# Mutating a nanobody against a Kosmotoga SprT-like protein

The target was an SprT-like domain-containing protein from Kosmotoga, possibly a single domain of it.

Target sequence: MKIRVRELSLKSFGRFLDIPVILNKRLKRSLGRLVYRKRGGNFEPLRIELSPVILDNEELFNKTVLHELSHWFLMIEGKNFRHNSSDFKRLSKEFDFPVR

Starting nanobody, numbered sequentially rather than by an antibody scheme: EVQLVESGGGLVQPGGSLRLSCTASGMISGGRTMGWYRQAPGNQRELAATIVLAVTIKYADSVKGRFTISRDKNTVYLQMNSLKPEDTAVYYCHLQIFLGRGLTENYWGQGTQVTVSS

In silico complex, binder last:
């Protein structure tokens, strides 16, 4: 699972994912999320959490992971990483995942 | 096979404007960086502008505020305003495709001449 996520990061964003990826059975509102903290106007990514339900569906896995990687990429680039940002929408279109 | 088709170069007076375009054709999967490099006679090819995933933009200091890079699908544009004689160069479209495992594939256009002269 972690290897698949890191390969997607390299192939899609040209960047190594340097934060943990963990499974979270208790995710209710989404199939994945980026956990981060805010420090003095800056955002620090902490980990990606994924629902185990995506693990046996390649299309769902890829779309879910690319969605979270897009939040992460925009965050480390100092960009607006929220769903309504034009940059996030461009990545959603680039990689064909739902904005949600 | 990926091919790059450039257009928009030419001769212009100082203070004028040009718009370069470059379209990548062929099957492209994964992420990519597109950009423009330039090479004046007797110089090494140098970066002018890049755009990563239509999101992250970088400019050479010498063109900031005057050049604007943008991308729509597989076409990259360079709007060049307030042109100076020192902008005279051959401008090359660059495409970098991410392959995974930290590997990349790079493609270059044949170049388009930009000449800024009174």
């Amino acid at each position: 699972m972690k290897i698949r996520v890191r390969e997607l990061s390299l192939k899609s964003f040209g960047r190594f994912l340097d934060i943990p990826v963990i499974l979270n059975k208790r995710l209710k509102r989404s199939l994945g999320r980026l956990v981060y903290r805010k420090r003095g106007g800056n955002f620090e990514p902490l980990r990606i959490e994924l629902s185990p339900v995506i693990l046996d569906n390649e299309e769902l896995f890829n779309k879910t992971v690319l969605h979270e990687l897009s939040h992460w990429f925009l965050m480390i680039e100092g960009k607006n990483f929220r769903h309504n940002s034009s940059d996030f929408k461009r990545l959603s279109k680039e990689f064909d995942f739902p904005v949600r | 096979e990926v091919q790059l088709v450039e257009s928009g170069g030419g001769l212009v007076q100082p203070g004028g404007s040009l718009r370069l375009s470059c379209t990548a054709s062929g099957m492209i999967s994964g992420g990519r960086t597109m950009g423009w490099y330039r090479q004046a006679p007797g110089n090494q090819r140098e970066l002018a502008a890049t755009i990563v995933l239509a999101v992250t933009i970088k400019y050479a200091d010498s063109v900031k505020g005057r050049f604007t890079i943008s991308r729509d699908k597989n076409t990259v544009y360079l709007q060049m305003n307030s042109l100076k004689p020192e902008d005279t160069a051959v401008y090359y479209c660059h495409l970098q495709i991410f392959l995974g495992r930290g590997l990349t594939e790079n493609y270059w256009g044949q170049g388009t001449q930009v000449t800024v002269s009174s």

Every structure and outcome here came from computational prediction, and no binding was measured.

## A54→M/F98→L/L99→N

The first design combined A54→M in CDR2 with F98→L/L99→N in CDR3, and it came out far behind the starting nanobody in the prediction. The model could not place it reliably on the target.

The nanobody's F98 had rested against the target's K11, S12, F13 and G14, while A54 only grazed the target's R90 and L99 its K11. Losing the broad aromatic ring was a plausible cause, but the three mutations could not be separated. The starting sequence remained the current lead.

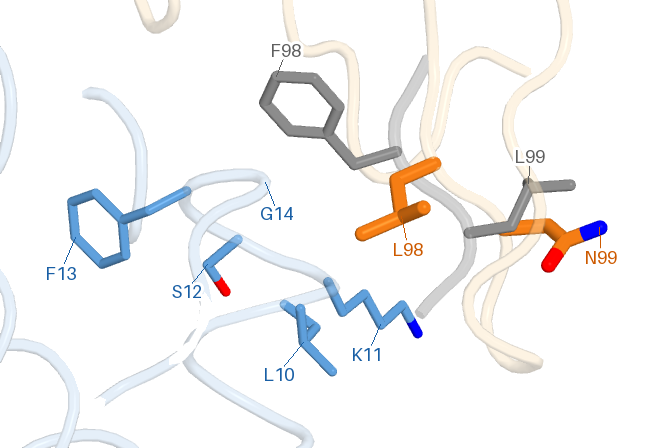
F98→L/L99→N overlaid on the earlier pose near target residues L10 to G14, with old side chains in gray, new ones in orange and target residues in blue. In every panel, a dashed line is a polar contact in that particular model; some don't hold up in repeat predictions, and the text doesn't count them.

## G31→D

G31→D, in CDR1, also left the design far behind, with no dependable binding position. The glycine's backbone had formed a hydrogen bond with the backbone of the target's K11. Such a bond brings two chains close together, and glycine, having no side chain, may have been what allowed that approach.

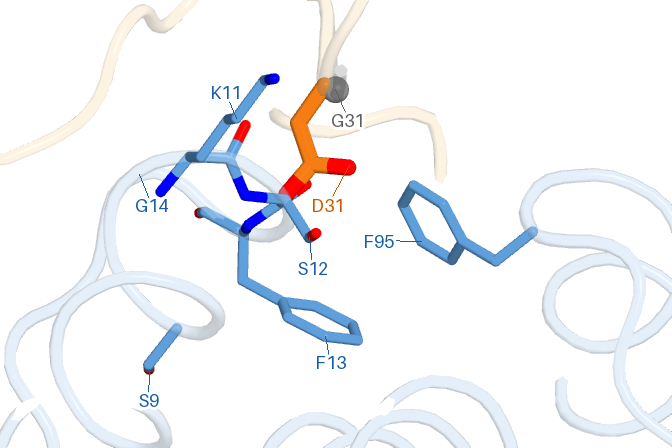
G31→D superimposed on the earlier pose, beside the target's K11, S12, F13 and F95.

## V55→E

With V55→E in CDR2, the prediction dropped far behind the current lead, and the model failed to settle on a complex. The valine had nestled among the target's K79, D87 and L91. Although a glutamate might in principle pair with the lysine, it would also bring negative charge close to D87 and remove a nonpolar partner for L91. Those costs probably dominated.

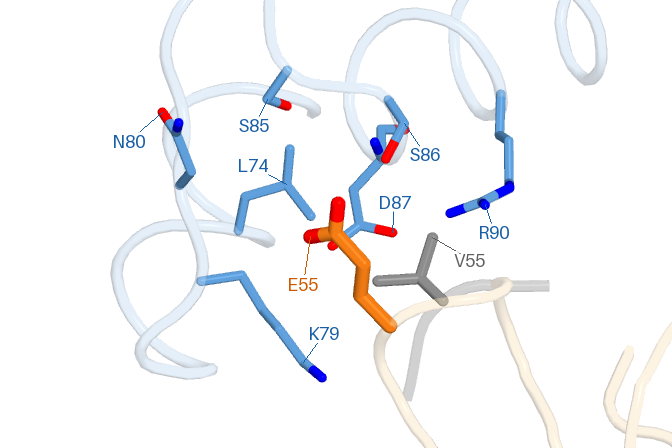
V55→E placed in the earlier pose among the target's L74, K79, D87 and R90.

## V55→I/T56→I

The CDR2 pair V55→I/T56→I came out ahead and became the current lead.

Like the valine before it, I55 touched the target's D87 and L91, but it leaned on R90 in place of K79. At nanobody position 56, the threonine's hydrogen bond to the target's E77 gave way to isoleucine packing against both E77 and F73. Burying more nonpolar surface apparently outweighed the lost bond, which can happen when water competes for the same polar groups. This design could not show how the mutations shared the gain.

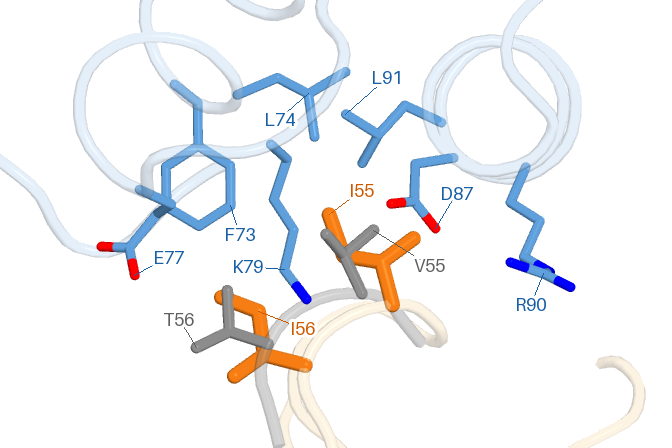
V55→I/T56→I with the target's F73, E77, D87, R90 and L91.

## L53→F/A54→S/G102→D

Changing CDR2 with L53→F/A54→S and CDR3 with G102→D put the design plainly behind the current lead.

The nanobody's L53 had sat in a hydrophobic patch formed by the target's F13, F73, L91 and F95. Phenylalanine kept those neighbors and also reached E94. S54 and D102 remained at the fringe, only brushing the target's R90 and L10 respectively. The ring may have crowded the patch, or the other mutations may have disturbed their loops, but the contacts did not explain the setback.

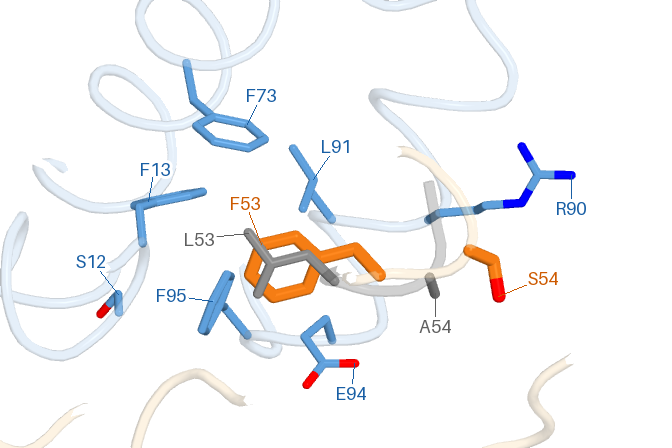
L53→F/A54→S near the target's F13, F73, R90, L91, E94 and F95.

## G31→V/I55→Q

G31→V/I55→Q finished far behind in the prediction, without a trustworthy docked structure. Valine added a branched side chain where the nanobody's backbone had bonded to the target's K11. Glutamine put a polar amide where isoleucine had lain against the target's D87, R90 and L91. Either could have been enough, since both positions had already proved sensitive.

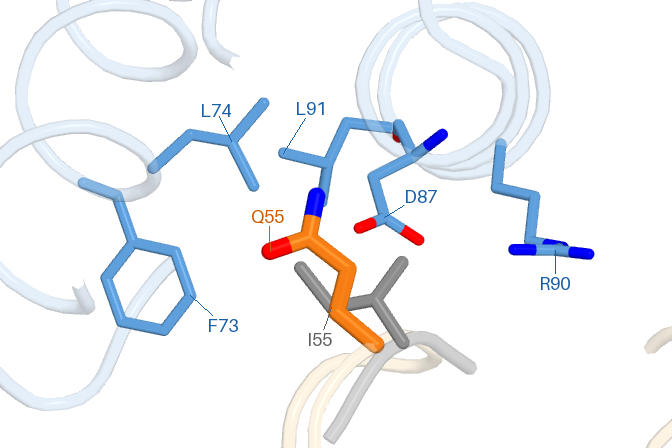
I55→Q mapped onto the earlier pose, next to the target's L74, D87, R90 and L91.

## V52→L

A single CDR2 mutation, V52→L, moved the design ahead and was carried forward in the current lead. Valine had made no lasting contact with the target, whereas the longer leucine reached its F73. The nanobody's neighboring L53 also picked up a contact with the target's E94.

The likely benefit was fuller coverage of F73, an aromatic ring well suited to nonpolar partners. L52 now joined the nanobody's L53 and I56 around it.

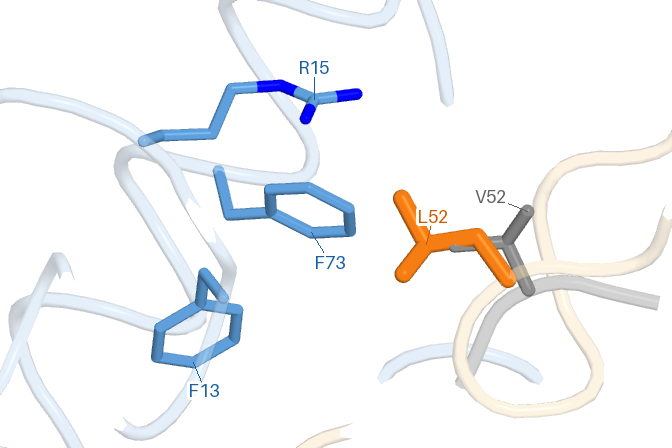
V52→L alongside the target's F13, R15 and F73.

## I28→P/I57→T/Q96→E

Next came I28→P/I57→T/Q96→E, one mutation in each CDR. This design came out ahead, and all three were kept in the new current lead.

None of these positions consistently touched the target before or after, so contacts offered no explanation. Proline restricts the backbone and might have steadied CDR1, while threonine and glutamate made their sites more polar. Any such effect was conjecture, and no single mutation could take the credit.

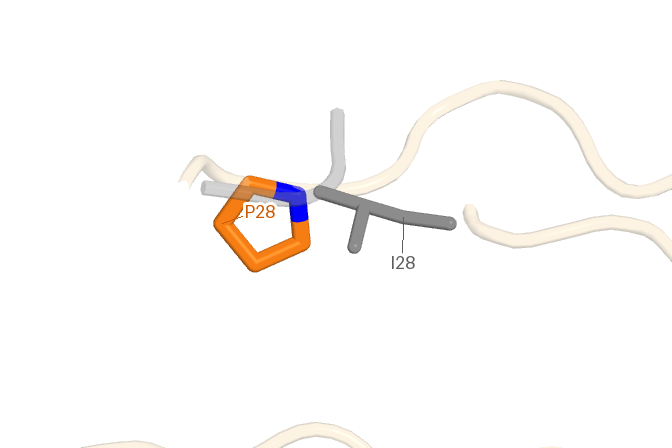
I28→P, with no target residue near enough to be drawn.

## G30→D/G31→Y

The prediction put G30→D/G31→Y far behind the current lead. At nanobody position 30, a faint touch on the target's K11 and F95 became a contact with E94, bringing like charges together. Y31 lay against the target's K11, S12 and F95, but the backbone hydrogen bond to K11 disappeared. The nanobody's L53 also lost touch with E94.

The new side-chain contacts seemed a poor exchange for the close backbone fit, though the two mutations' effects were entangled.

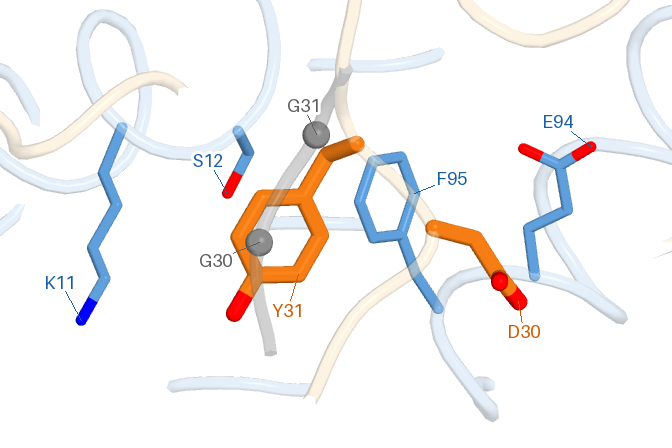
G30→D/G31→Y facing the target's K11, S12, E94 and F95.

## G31→N

On its own, G31→N landed far behind as well. Asparagine touched the target's S12, and the backbone bond to K11 was again missing.

Asparagine can often adopt the unusual backbone angles that glycine allows. Its poor showing therefore suggested that lack of room mattered here, perhaps in addition to backbone shape.

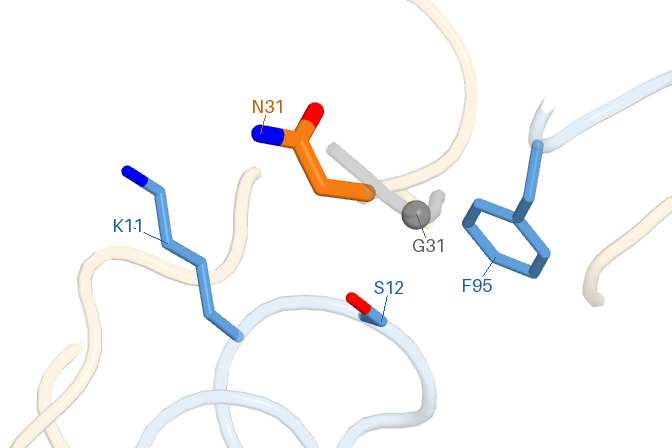
G31→N beside the target's K11, S12 and F95.

## R101→F

R101→F in CDR3 came out about level with the current lead, which stayed in place. Arginine had made a backbone hydrogen bond to the target's E7, and phenylalanine preserved it while laying its ring against the same residue. The positive charge appeared dispensable, as might be expected for a bond made through the backbone, and the added packing brought no clear gain.

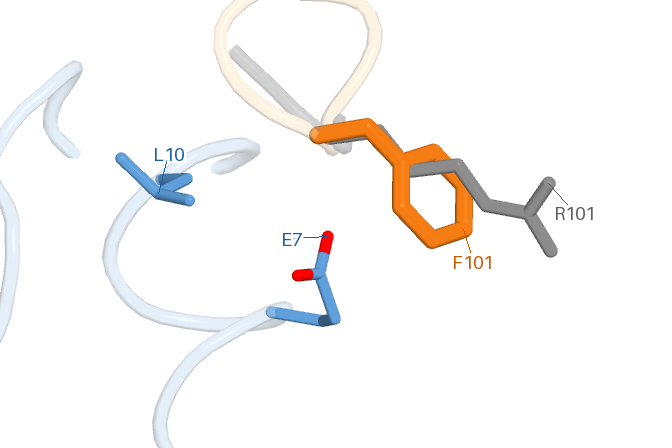
R101→F near the target's E7 and L10.

## G31→W

Tryptophan, introduced by G31→W, sent the design far behind and left its placement uncertain. The largest side chain now occupied the position whose backbone had bonded to the target's K11. A steric clash was the natural inference, consistent with the trouble that smaller replacements had caused.

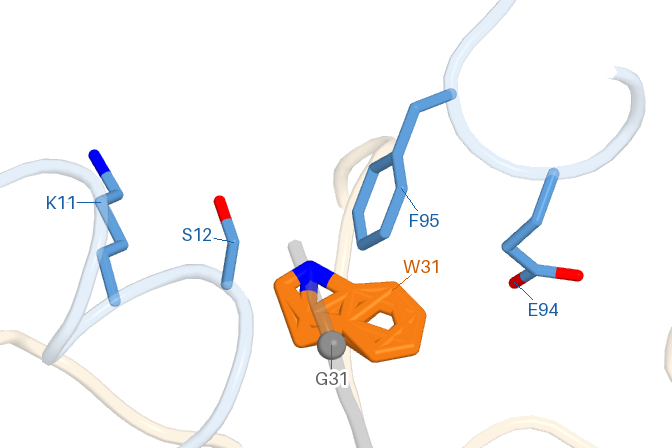
G31→W overlaid on the earlier pose by the target's K11, S12, E94 and F95.

## I55→V

Restoring valine with I55→V left the prediction roughly even, and the current lead kept its isoleucine. By this stage, I55 was in contact with the target's L74, K79, D87, R90 and L91. The shorter valine retained only D87 and L91.

A branched, nonpolar side chain against those residues seemed sufficient. This also hinted that T56→I had supplied much of the earlier paired gain, although the surrounding sequence had since changed.

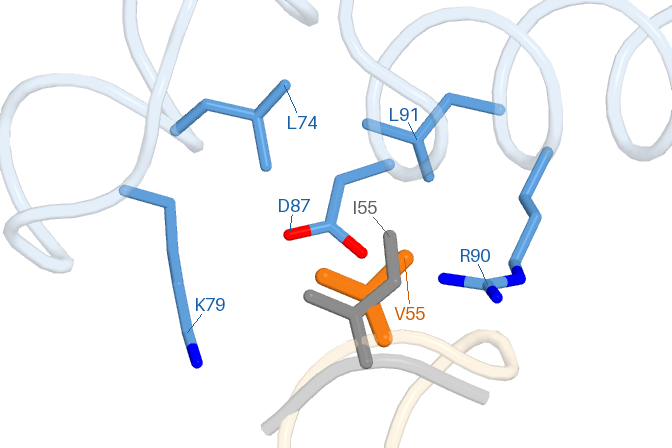
I55→V among the target's L74, K79, D87, R90 and L91.

## F98→S

F98→S came out far behind in the prediction. The phenylalanine had covered the target's K11, F13 and G14, where a helix gives way to a loop. Serine still touched K11 and made a hydrogen bond to the backbone of the target's L10, but it lost F13 and G14. The nanobody's R101 also lost its backbone bond to the target's E7.

The ring probably both covered this surface and held CDR3 in position, and a new hydrogen bond did not compensate. That reading also fit the earlier design containing F98→L.

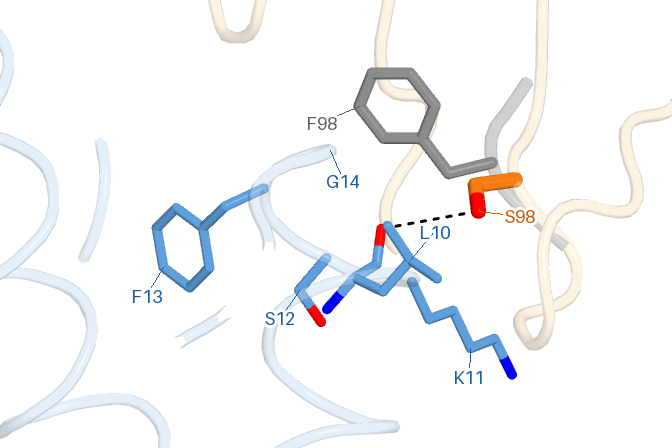
F98→S next to the target's L10, K11, F13 and G14.

## I55→Q/I56→Y

The design carrying I55→Q/I56→Y trailed far behind, and no convincing complex emerged. Together, the isoleucines had spanned the target's F73, L74, E77, K79, D87, R90 and L91. Glutamine made position 55 polar, while tyrosine added a bulky ring where I56 had met F73, E77 and K79. Either change might have spoiled the fit, so tyrosine's own effect remained unknown.

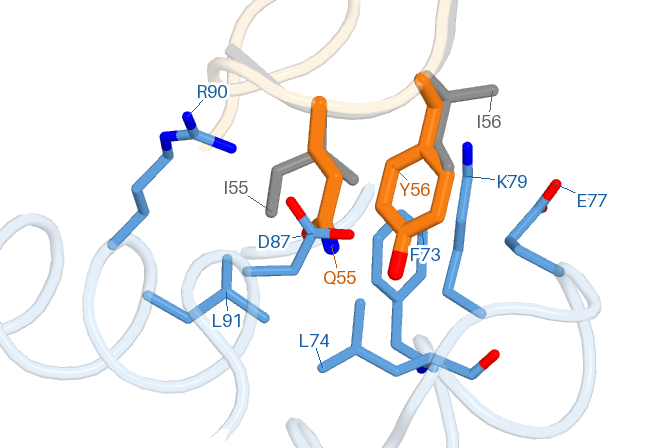
I55→Q/I56→Y superimposed on the earlier pose, near the target's F73, L74, E77, K79 and L91.

## S29→E/G100→Q

Neither ahead nor behind to any clear degree, S29→E/G100→Q did not displace the current lead. Before and after, nanobody position 29 only skimmed the target's K11, and position 100 its E7 and K11. The new glutamate formed no salt bridge with the lysine. Both sites probably had room at the rim for longer polar side chains, making G100 far more forgiving than G31.

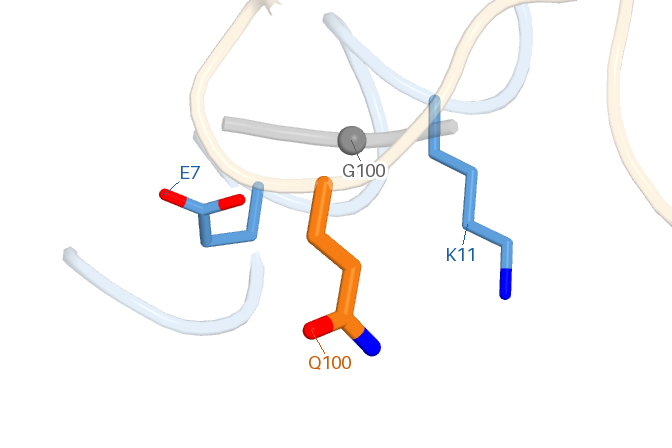
G100→Q beside the target's E7 and K11.

## I55→S

After I55→S, the design fell far behind, and the model could not dock it with any certainty. Serine is small and polar, ill suited to replacing isoleucine's contacts with the target's L74 and L91 and the carbon stems of K79 and R90. Since valine had been tolerated while glutamate and serine each had not, the position appeared to need nonpolar bulk despite its charged neighbors.

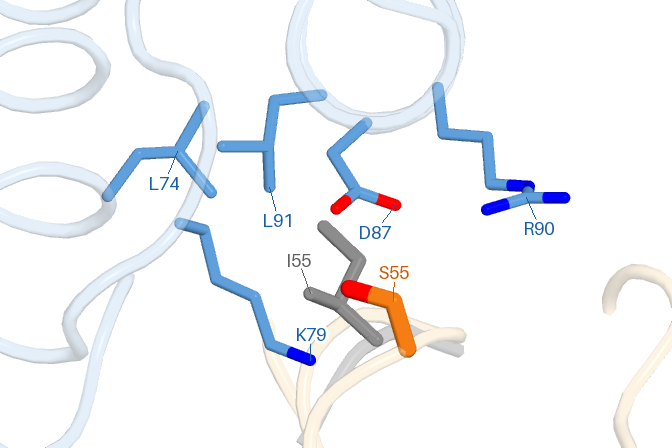
I55→S placed in the earlier pose among the target's L74, K79, D87, R90 and L91.

## G31→F/R32→Y

The aromatic pair G31→F/R32→Y came out far behind, again with an unresolved binding position. The nanobody's R32 had formed a salt bridge with the target's E94 at the start, but only grazed it in the current lead. Crowding the backbone bond between G31 and the target's K11 was thus the likelier cause, although R32→Y was never tested alone.

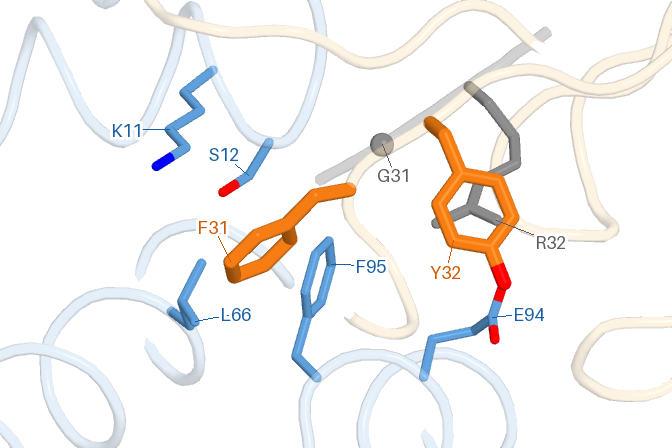
G31→F/R32→Y mapped onto the earlier pose near the target's K11, S12, E94 and F95.

## The final design and what the target favors

The best design overall carried I28→P/V52→L/V55→I/T56→I/I57→T/Q96→E. It came out far ahead of the starting nanobody in the prediction, with a confidently modelled interface.

Final sequence: EVQLVESGGGLVQPGGSLRLSCTASGMPSGGRTMGWYRQAPGNQRELAATILLAIITKYADSVKGRFTISRDKNTVYLQMNSLKPEDTAVYYCHLEIFLGRGLTENYWGQGTQVTVSS

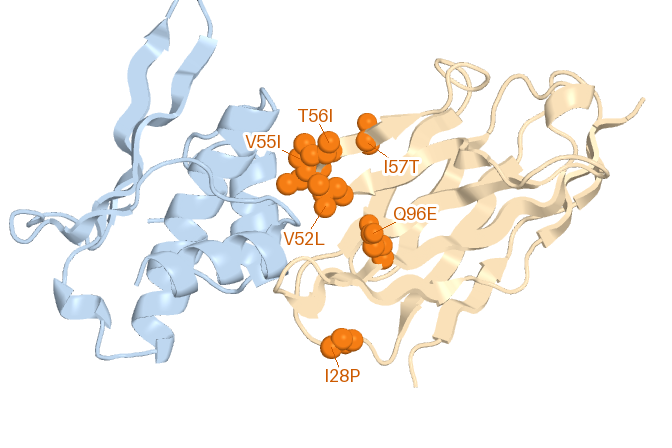
The whole final complex, with the target in pale blue, the nanobody in pale orange and side chains that differ from the start as orange spheres.

The predictions favored a nonpolar, aliphatic CDR2 against the target's helices. The nanobody's L53 occupied the patch around F13, F73, L91 and F95, with L52 and I56 adding cover over F73. Position 55 needed a branched hydrophobic residue, either isoleucine or valine, against the target's D87 and L91.

Beside that core, the predictions favored glycine at nanobody position 31, bonded backbone to backbone with the target's K11, and phenylalanine at 98, covering K11, F13 and G14. Position 101 bonded through its backbone to the target's E7 and accepted arginine or phenylalanine. The framework residue R71 formed a salt bridge with the target's E94 in both the starting and final designs, though it was never mutated.

The changes to avoid, according to these predictions, were adding a side chain at 31, putting a polar or charged residue at 55 and removing the ring at 98. New contacts did not make up for losing the close backbone fit or the nonpolar packing.